# Fitting a helical minibinder to an SCP2 domain

How can a small helical protein cover exposed hydrophobic side chains while also satisfying the polar and charged groups around them? That is the problem at this site on the SCP2 sterol-binding domain-containing protein from a Chloroflexota bacterium.

Target: MTDTTQAFFERLAARGYEPLLHSISGTIRWDIEDTGSWFVVVNNGSLTVSRDTTGADCVLACSREDFDRMVRGKQNPITLFMQGKMKITGNLGLALILQRLFPDESLSGTAQGKKERQ

Starting 69-residue binder: SRRYFMKRIDRDIREAERKIRENPGSDDELLYQILLDILKHLKRLLERGEVPYEKLEEVLTTIEKMMAQ

A model of the two together, with the target as the first chain:
């Protein structure tokens, strides 16, 4: 089951706006092994997530295990890229900004990804 | 070489730090903070051992372009 992967993207979509991305626009495709593709569309900080979009400015691909560990704070995305475990094509600058926001946001380690009571 | 990239990373760190100081409270300051954190992590990776120089070149070139805007 891909609860951690799906939960991460559902949480991102529910956020709707990310101040760190205020001046950023672009579409990021995440190809996570065995879960398909997840598209994150950023428009000056506004976030939408979909499973069906044509085109992406940047594509990030990694295994489901590595993504899961990254979401849990058990892996560093920069290290994964340097090790060849994460493939990045297209707009690398967009990937660099976005990877920093996902794993280093204290809220994802304390509130957002793990505090789904109900 | 490792020495070449180490000097380049150190220079980029100083540039990012200067950009942060010159742009307090701006949206650009936030970007430079993100880039600075990445640069510090890259330095740590380079200090530990083998880093694929091709990927390091790509990342540093990208960071430098983003700071030059």
């Amino acid at each position: 089951m891909t609860d951690t992967t799906q939960a991460f993207f559902e949480r991102l979509a529910a956020r709707g706006y990310e101040p760190l991305l205020h001046s950023i626009s672009g579409t990021i495709r995440w190809d996570i092994e065995d879960t398909g593709s997840w598209f994150v569309v950023v428009n000056n900080g506004s976030l939408t997530v979909s499973r069906d979009t044509t085109g992406a400015d940047c594509v990030l691909a990694c295994s489901r295990e590595d993504f899961d560990r990254m979401v849990r704070g058990k892996q560093n995305p920069i290290t994964l890229f340097m090790q060849g475990k994460m493939k990045i094509t297209g707009n690398l600058g967009l990937a660099l900004i976005l990877q920093r926001l996902f794993p280093d946001e204290s809220l994802s380690g304390t509130a957002q990804g793990k505090k789904e009571r109900q | 070489s490792r020495r070449y990239f180490m000097k380049r990373i150190d220079r980029d760190i100083r540039e990012a730090e200067r950009k942060i100081r010159e742009n307090p409270g701006s949206d650009d300051e936030l970007l430079y903070q993100i880039l600075l954190d990445i640069l510090k992590h890259l330095k740590r990776l380079l200090e530990r051992g083998e880093v694929p120089y091709e990927k390091l070149e790509e990342v540093l070139t990208t960071i430098e372009k983003m700071m030059a805007q």

All structures and binding effects here come from computation, not measurement. Each mutant is made from and compared with the baseline, the best design so far. Substitutions always belong to the binder.

## 1. L31M/L45F/T62P/M66Y

Problem: Is L31M/L45F/T62P/M66Y a gain, loss or wash?

Solution: A large predicted loss. M31 and F45 add contacts, but P62 gives up target L92 and L96, and Y66 leaves target G93 and I97. Proline may distort binder helix 3, though no substitution is tested alone.

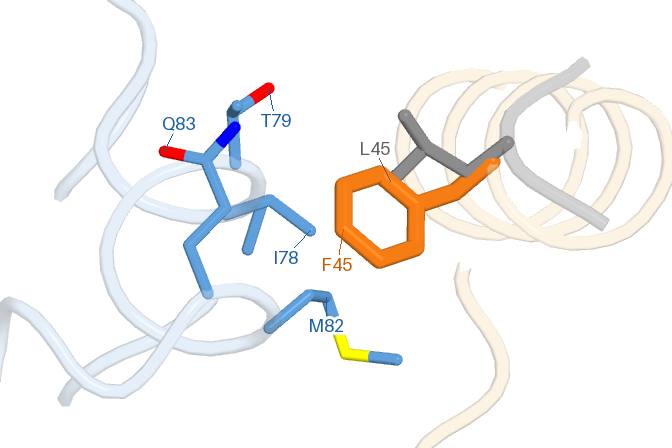
L45F beside target T79 and M82, with the old side chain gray, the new orange and target residues blue. Here and below, any dashes link polar atoms that lie close in one sampled model; the description keeps to bonds found in a majority of the models.

## 2. L42D/K55D

Problem: What affinity change is expected for L42D/K55D?

Solution: A large predicted decrease. Binder K55 lay against target F81 and M82, with binder L42 nearby; the mutant cannot be placed reliably. Two carboxylates probably suit this hydrophobic patch poorly.

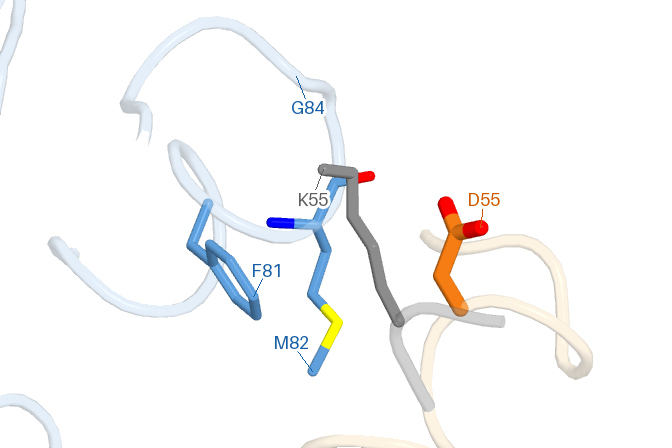
K55D beside target F81, M82 and G84.

## 3. L31D/I34L

Problem: Does L31D/I34L outperform the baseline?

Solution: No, they are predicted to bind alike. Position 31 trades packing on target I97 for a salt bridge with target R100, which position 34 still touches. The gains and losses may cancel.

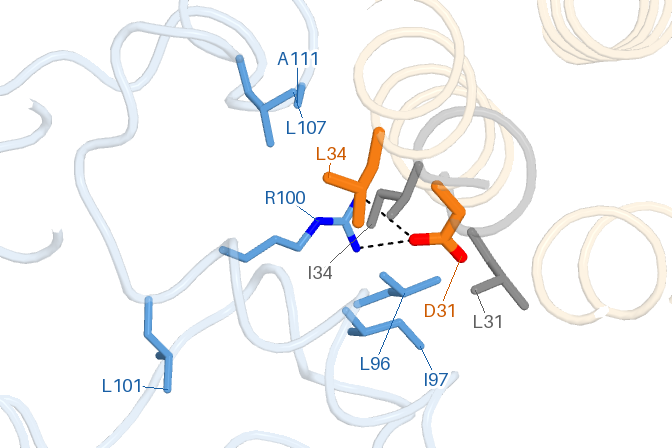
I34L and L31D near target I97 and R100.

## 4. D27T/P52L

Problem: Tighter or looser binding after D27T/P52L?

Solution: Neither, as modelled. T27 keeps the contact with target H22, while L52, in a binder loop, forms a backbone-to-backbone hydrogen bond with target M82. Extra packing elsewhere brings no evident benefit.

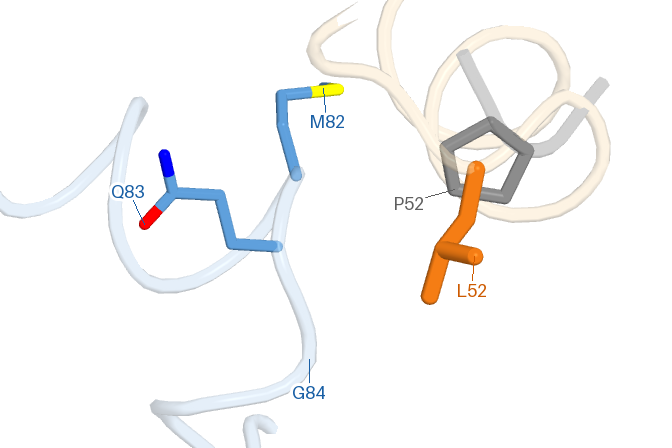
P52L beside target M82, Q83 and G84.

## 5. D37N/R48K

Problem: Would you call D37N/R48K a gain or a loss?

Solution: Seemingly neither; a predicted wash. N37 loses the salt bridge to target R100, suggesting that this pairing is dispensable. Position 48 makes no lasting target contact with either side chain.

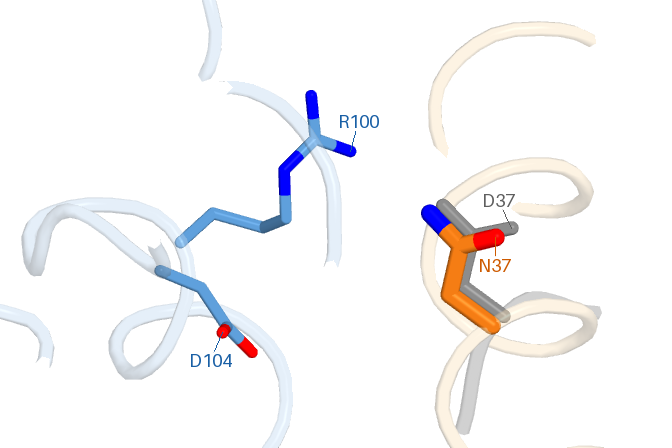
D37N near target R100 and D104.

## 6. D37P/P52L

Problem: A quick check on D37P/P52L: gain, loss or wash?

Solution: A computed wash. P37 drops the bridge to target R100, and L52 bonds to the backbone of target M82. The binder shifts, exchanging contacts with target L20, H22 and I97 for others, which may offset the cost of a helical proline.

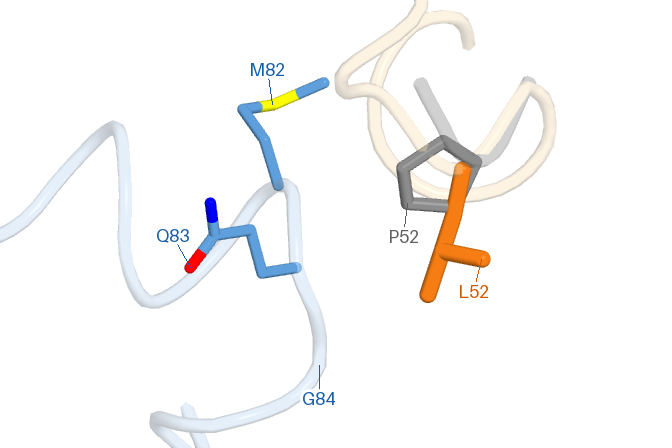
P52L near target M82 and Q83, with the old binder overlaid on the new pose.

## 7. I34L/L42A/P52V/E58M

Problem: How should affinity change with I34L/L42A/P52V/E58M?

Solution: It is predicted to increase, and this mutant becomes the baseline. In a shifted pose, L34 reaches target I97 and Q99 as well as R100. A42 rests against target M82, V52 bonds to that residue's backbone, and M58 covers target F81. Methionine plausibly suits the aromatic ring better than glutamate, and alanine may allow a closer approach, but their contributions cannot be separated.

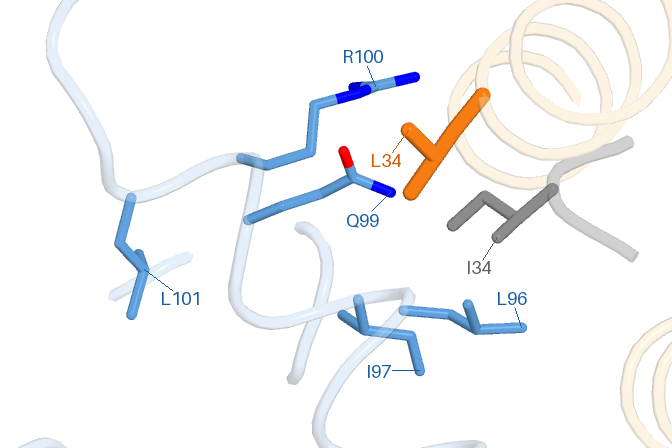
I34L beside target I97, Q99 and R100.

## 8. L34I/D37W

Problem: Does L34I/D37W bind better than the baseline?

Solution: No, the predictions are similar. W37 meets target N76 and hydrogen-bonds to target D104, while I34 trades target I97 and Q99 for L20. Binder L30 loses its backbone bond to target R100, perhaps balancing the additions.

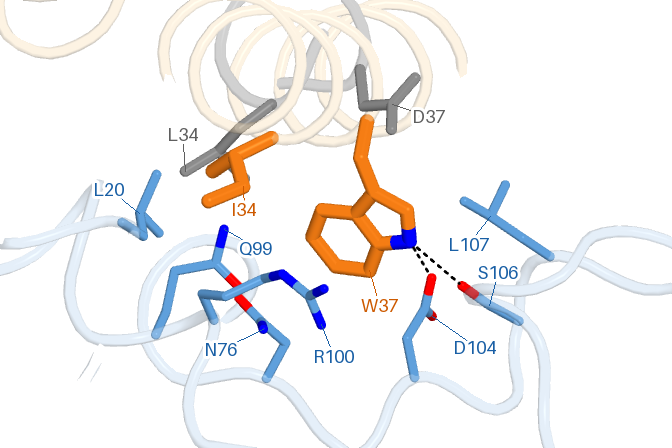
L34I and D37W near target L20, N76, R100 and D104.

## 9. I38W/A42Y/G49D/T62D

Problem: Does I38W/A42Y/G49D/T62D tighten or loosen binding?

Solution: Predicted binding is far looser. W38 leaves target L96, and D62 abandons target L92 and L96 for G93. Y42 adds target I78, while D49 makes no steady contact. Crowding by the rings, or a charge beside leucines, could be responsible.

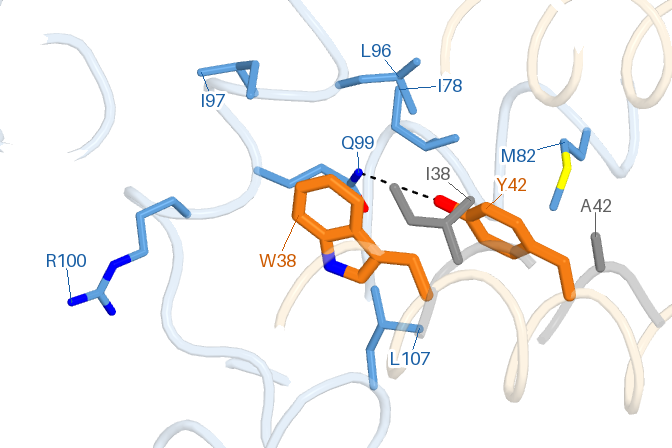
I38W and A42Y near target I78, M82, L96 and Q99.

## 10. L31D/H41N

Problem: In your view, does L31D/H41N help or hurt?

Solution: It is a predicted gain, and both substitutions join the baseline. Binder L31 only grazed the target, whereas D31 forms a salt bridge with target R100. The smaller N41 preserves the hydrogen bond to target T79. Compared with mutant 3, aspartate has less packing to sacrifice, although H41N may also explain the difference.

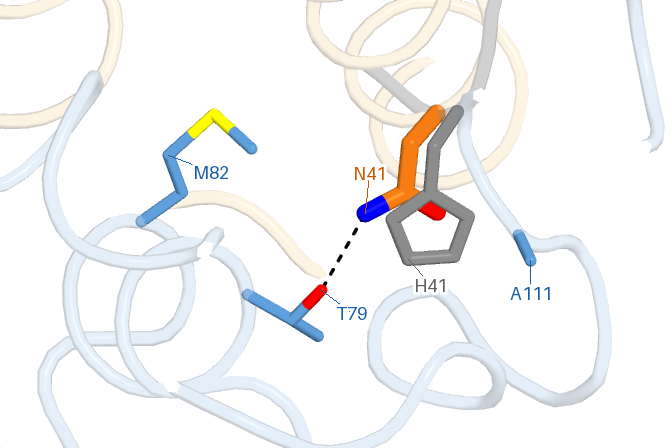
H41N beside target T79 and M82.

## 11. N41W/A42M/L45H/E50D

Problem: Gain, loss or wash for N41W/A42M/L45H/E50D?

Solution: A large computed loss. W41 forfeits the hydrogen bond to target T79, and H45 loses leucine's contacts with target M82 and Q83. M42 and D50 keep their partners, so positions 41 and 45 seem the likelier causes.

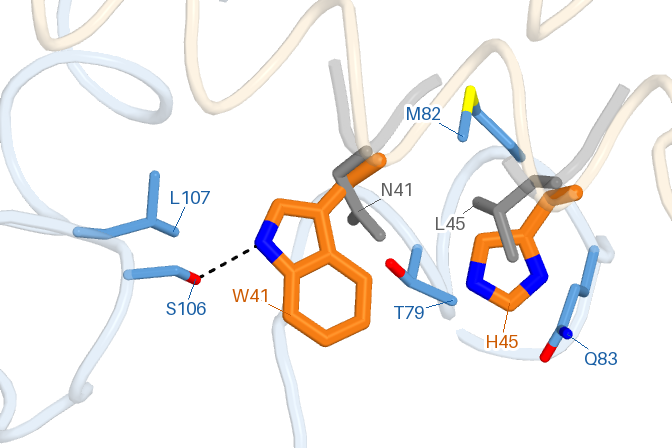
L45H and N41W near target T79, M82, Q83 and L107.

## 12. L45F/L56K

Problem: What is the expected effect of L45F/L56K on affinity?

Solution: A steep predicted decrease. F45 keeps leucine's partners, but the pose shifts and binder D27, L30 and D31 lose their polar links to target H22 and R100. K56 loses a marginal contact with target M82. The ring may displace the helix, or lysine may disturb the binder's own packing.

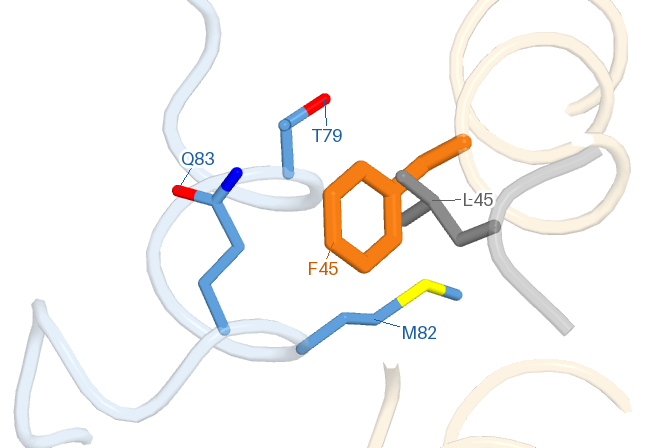
L45F beside target T79, M82 and Q83.

## 13. L34R/I38V/L45W/T62L

Problem: Does L34R/I38V/L45W/T62L beat the baseline?

Solution: No, it is predicted to bind far worse. R34 loses target I97 and sits by the like-charged target R100. The shorter V38 leaves target L96, and W45 leaves target M82 and Q83. Added packing by L62 apparently cannot compensate in the altered pose.

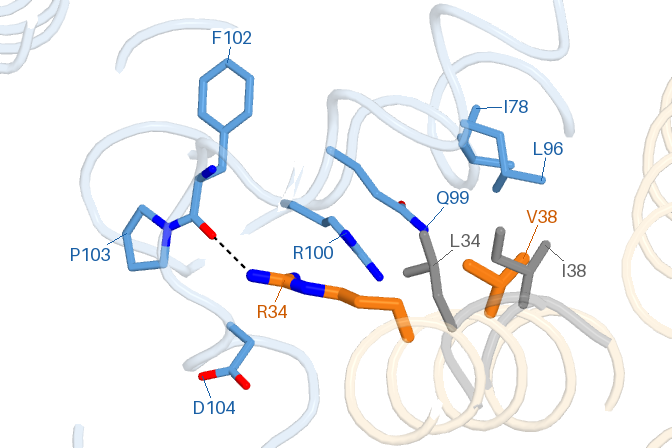
L34R and I38V near target L96, Q99 and R100.

## 14. L30R/L56I

Problem: Tighter or looser with L30R/L56I?

Solution: Neither, by prediction. Position 30 bonds to target R100 through its backbone, which may explain why arginine serves as well. I56, like the leucine it replaces, only brushes target M82.

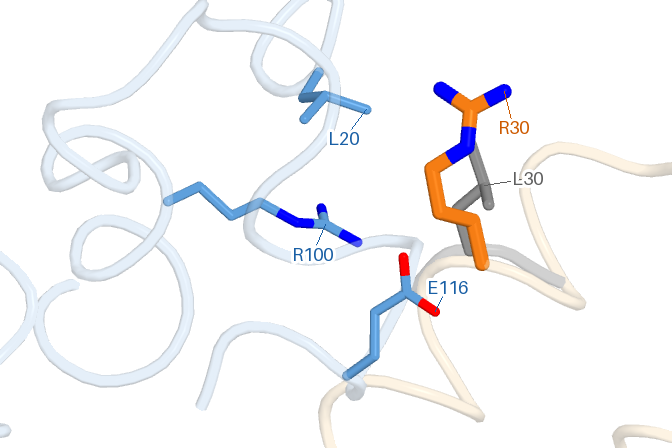
L30R near target L20 and R100.

## 15. L30T/L34K/A42L/K55S

Problem: Would you judge L30T/L34K/A42L/K55S a gain or a loss?

Solution: A large loss, as modelled. K34 leaves target I97 and R100 to pair with target D104, and T30 disengages. L42 and S55 keep their partners, but the binder shifts off target H22 and its I38 leaves target L96. New polar bonds seem a poor trade for the previous fit.

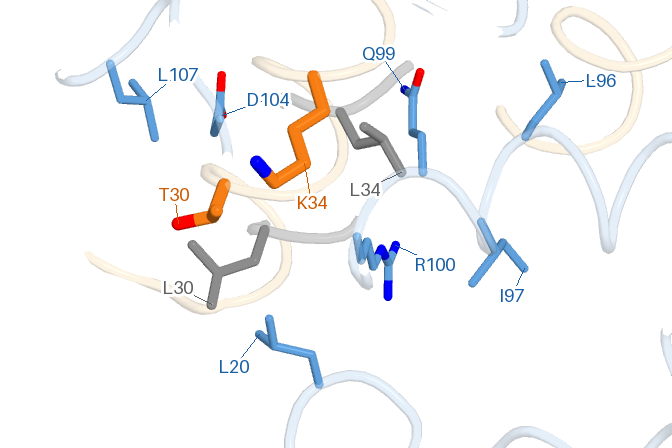
L34K and L30T near target I97, R100 and D104.

## 16. E50D/K55R

Problem: Is E50D/K55R a gain, loss or wash?

Solution: A predicted wash. D50 retains the hydrogen bond to target Q83. R55 keeps lysine's packing and adds bonds to the backbone of target F81 and M86. The contacts do not explain why nothing improves.

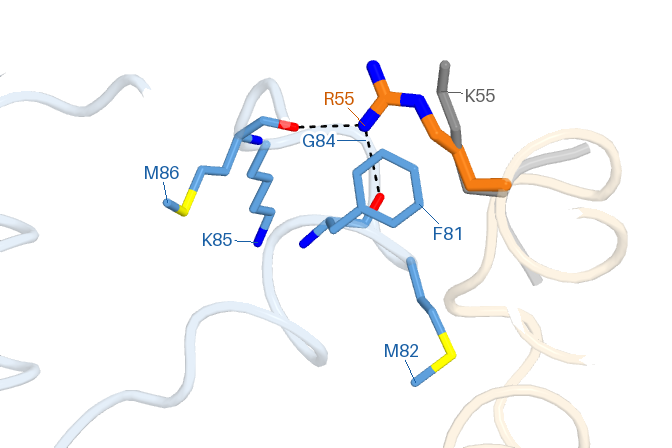
K55R beside target F81, M82, G84 and M86.

## 17. D27N/L30Y/N41R/A42I

Problem: What affinity change should D27N/L30Y/N41R/A42I bring?

Solution: A predicted decrease. N27 loses packing against target H22, yet the hydrogen bonds from binder positions 27, 30 and 41 survive, and I42 still touches target M82. These contacts offer no clear cause.

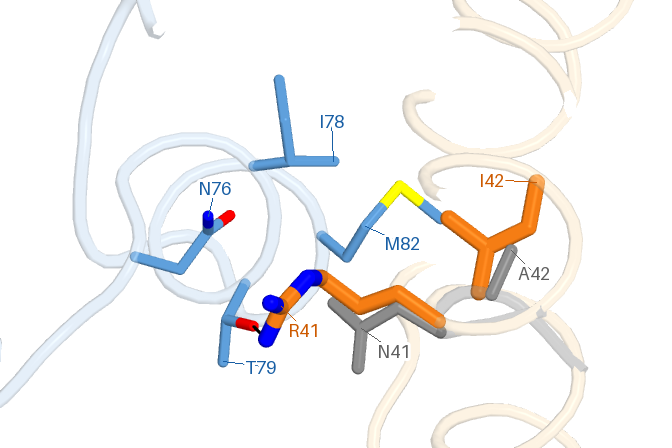
N41R and A42I near target N76, T79 and M82.

## 18. D37P/E50D/V52I/K55V

Problem: Does D37P/E50D/V52I/K55V outperform the baseline?

Solution: No, it is predicted to underperform. The substituted positions keep or add packing, but binder M58 loses target F81 and binder D27 stops resting against target H22. Those losses may matter; proline alone is hard to blame, since mutant 6 tolerates it.

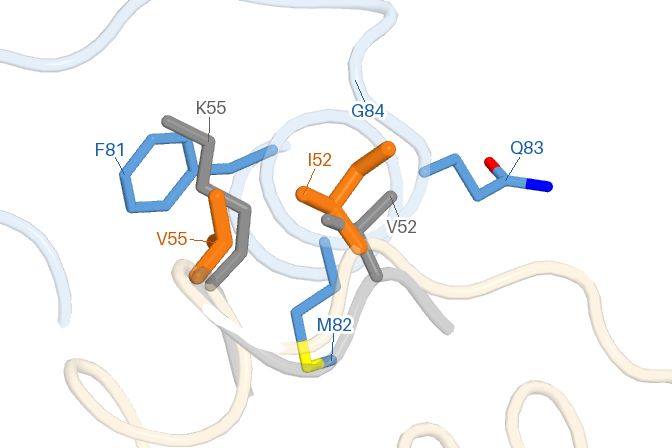
V52I and K55V beside target F81, M82, Q83 and G84.

## What does this target want?

The best design is mutant 10, which carries L31D/I34L/H41N/L42A/P52V/E58M. Its interface is confidently modelled, and it is predicted to bind far better than the start.

Final sequence: SRRYFMKRIDRDIREAERKIRENPGSDDELDYQLLLDILKNAKRLLERGEVVYEKLEMVLTTIEKMMAQ

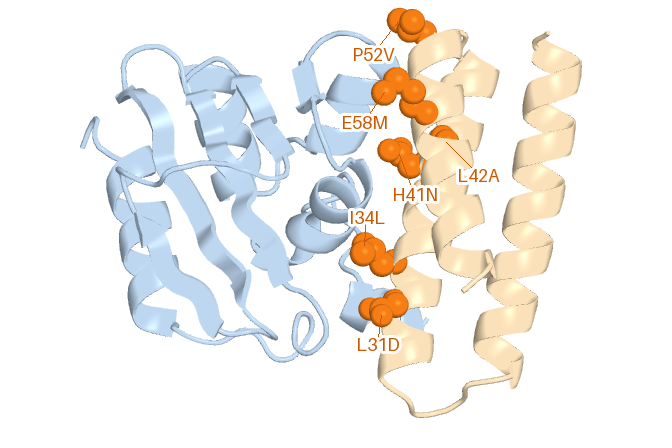
The final complex, with the target pale blue, the binder pale orange and side chains that differ from the start as orange spheres.

The predictions favor moderately sized nonpolar groups across the hydrophobic surface. Binder L34, I38, T62 and M66 cover target L92, L96 and I97. Binder A42, L45, M58 and V59, together with K55, cover target F81 and M82.

Around that packing, they favor short polar side chains with defined partners: binder D31 with target R100, binder N41 with target T79, and binder D27 with target H22. Binder positions 30 and 52 hydrogen-bond through their backbones and appear to accept some variety, as does position 37.

The predictions argue against aspartate at binder positions 42, 55 and 62, proline at 62, positive charge at 34, and bulkier replacements at 38, 41, 42 and 45. These warnings all come from combined substitutions, so each is an inference. Overall, the computed outcomes favor preserving the fit across both hydrophobic patches over simply adding contacts.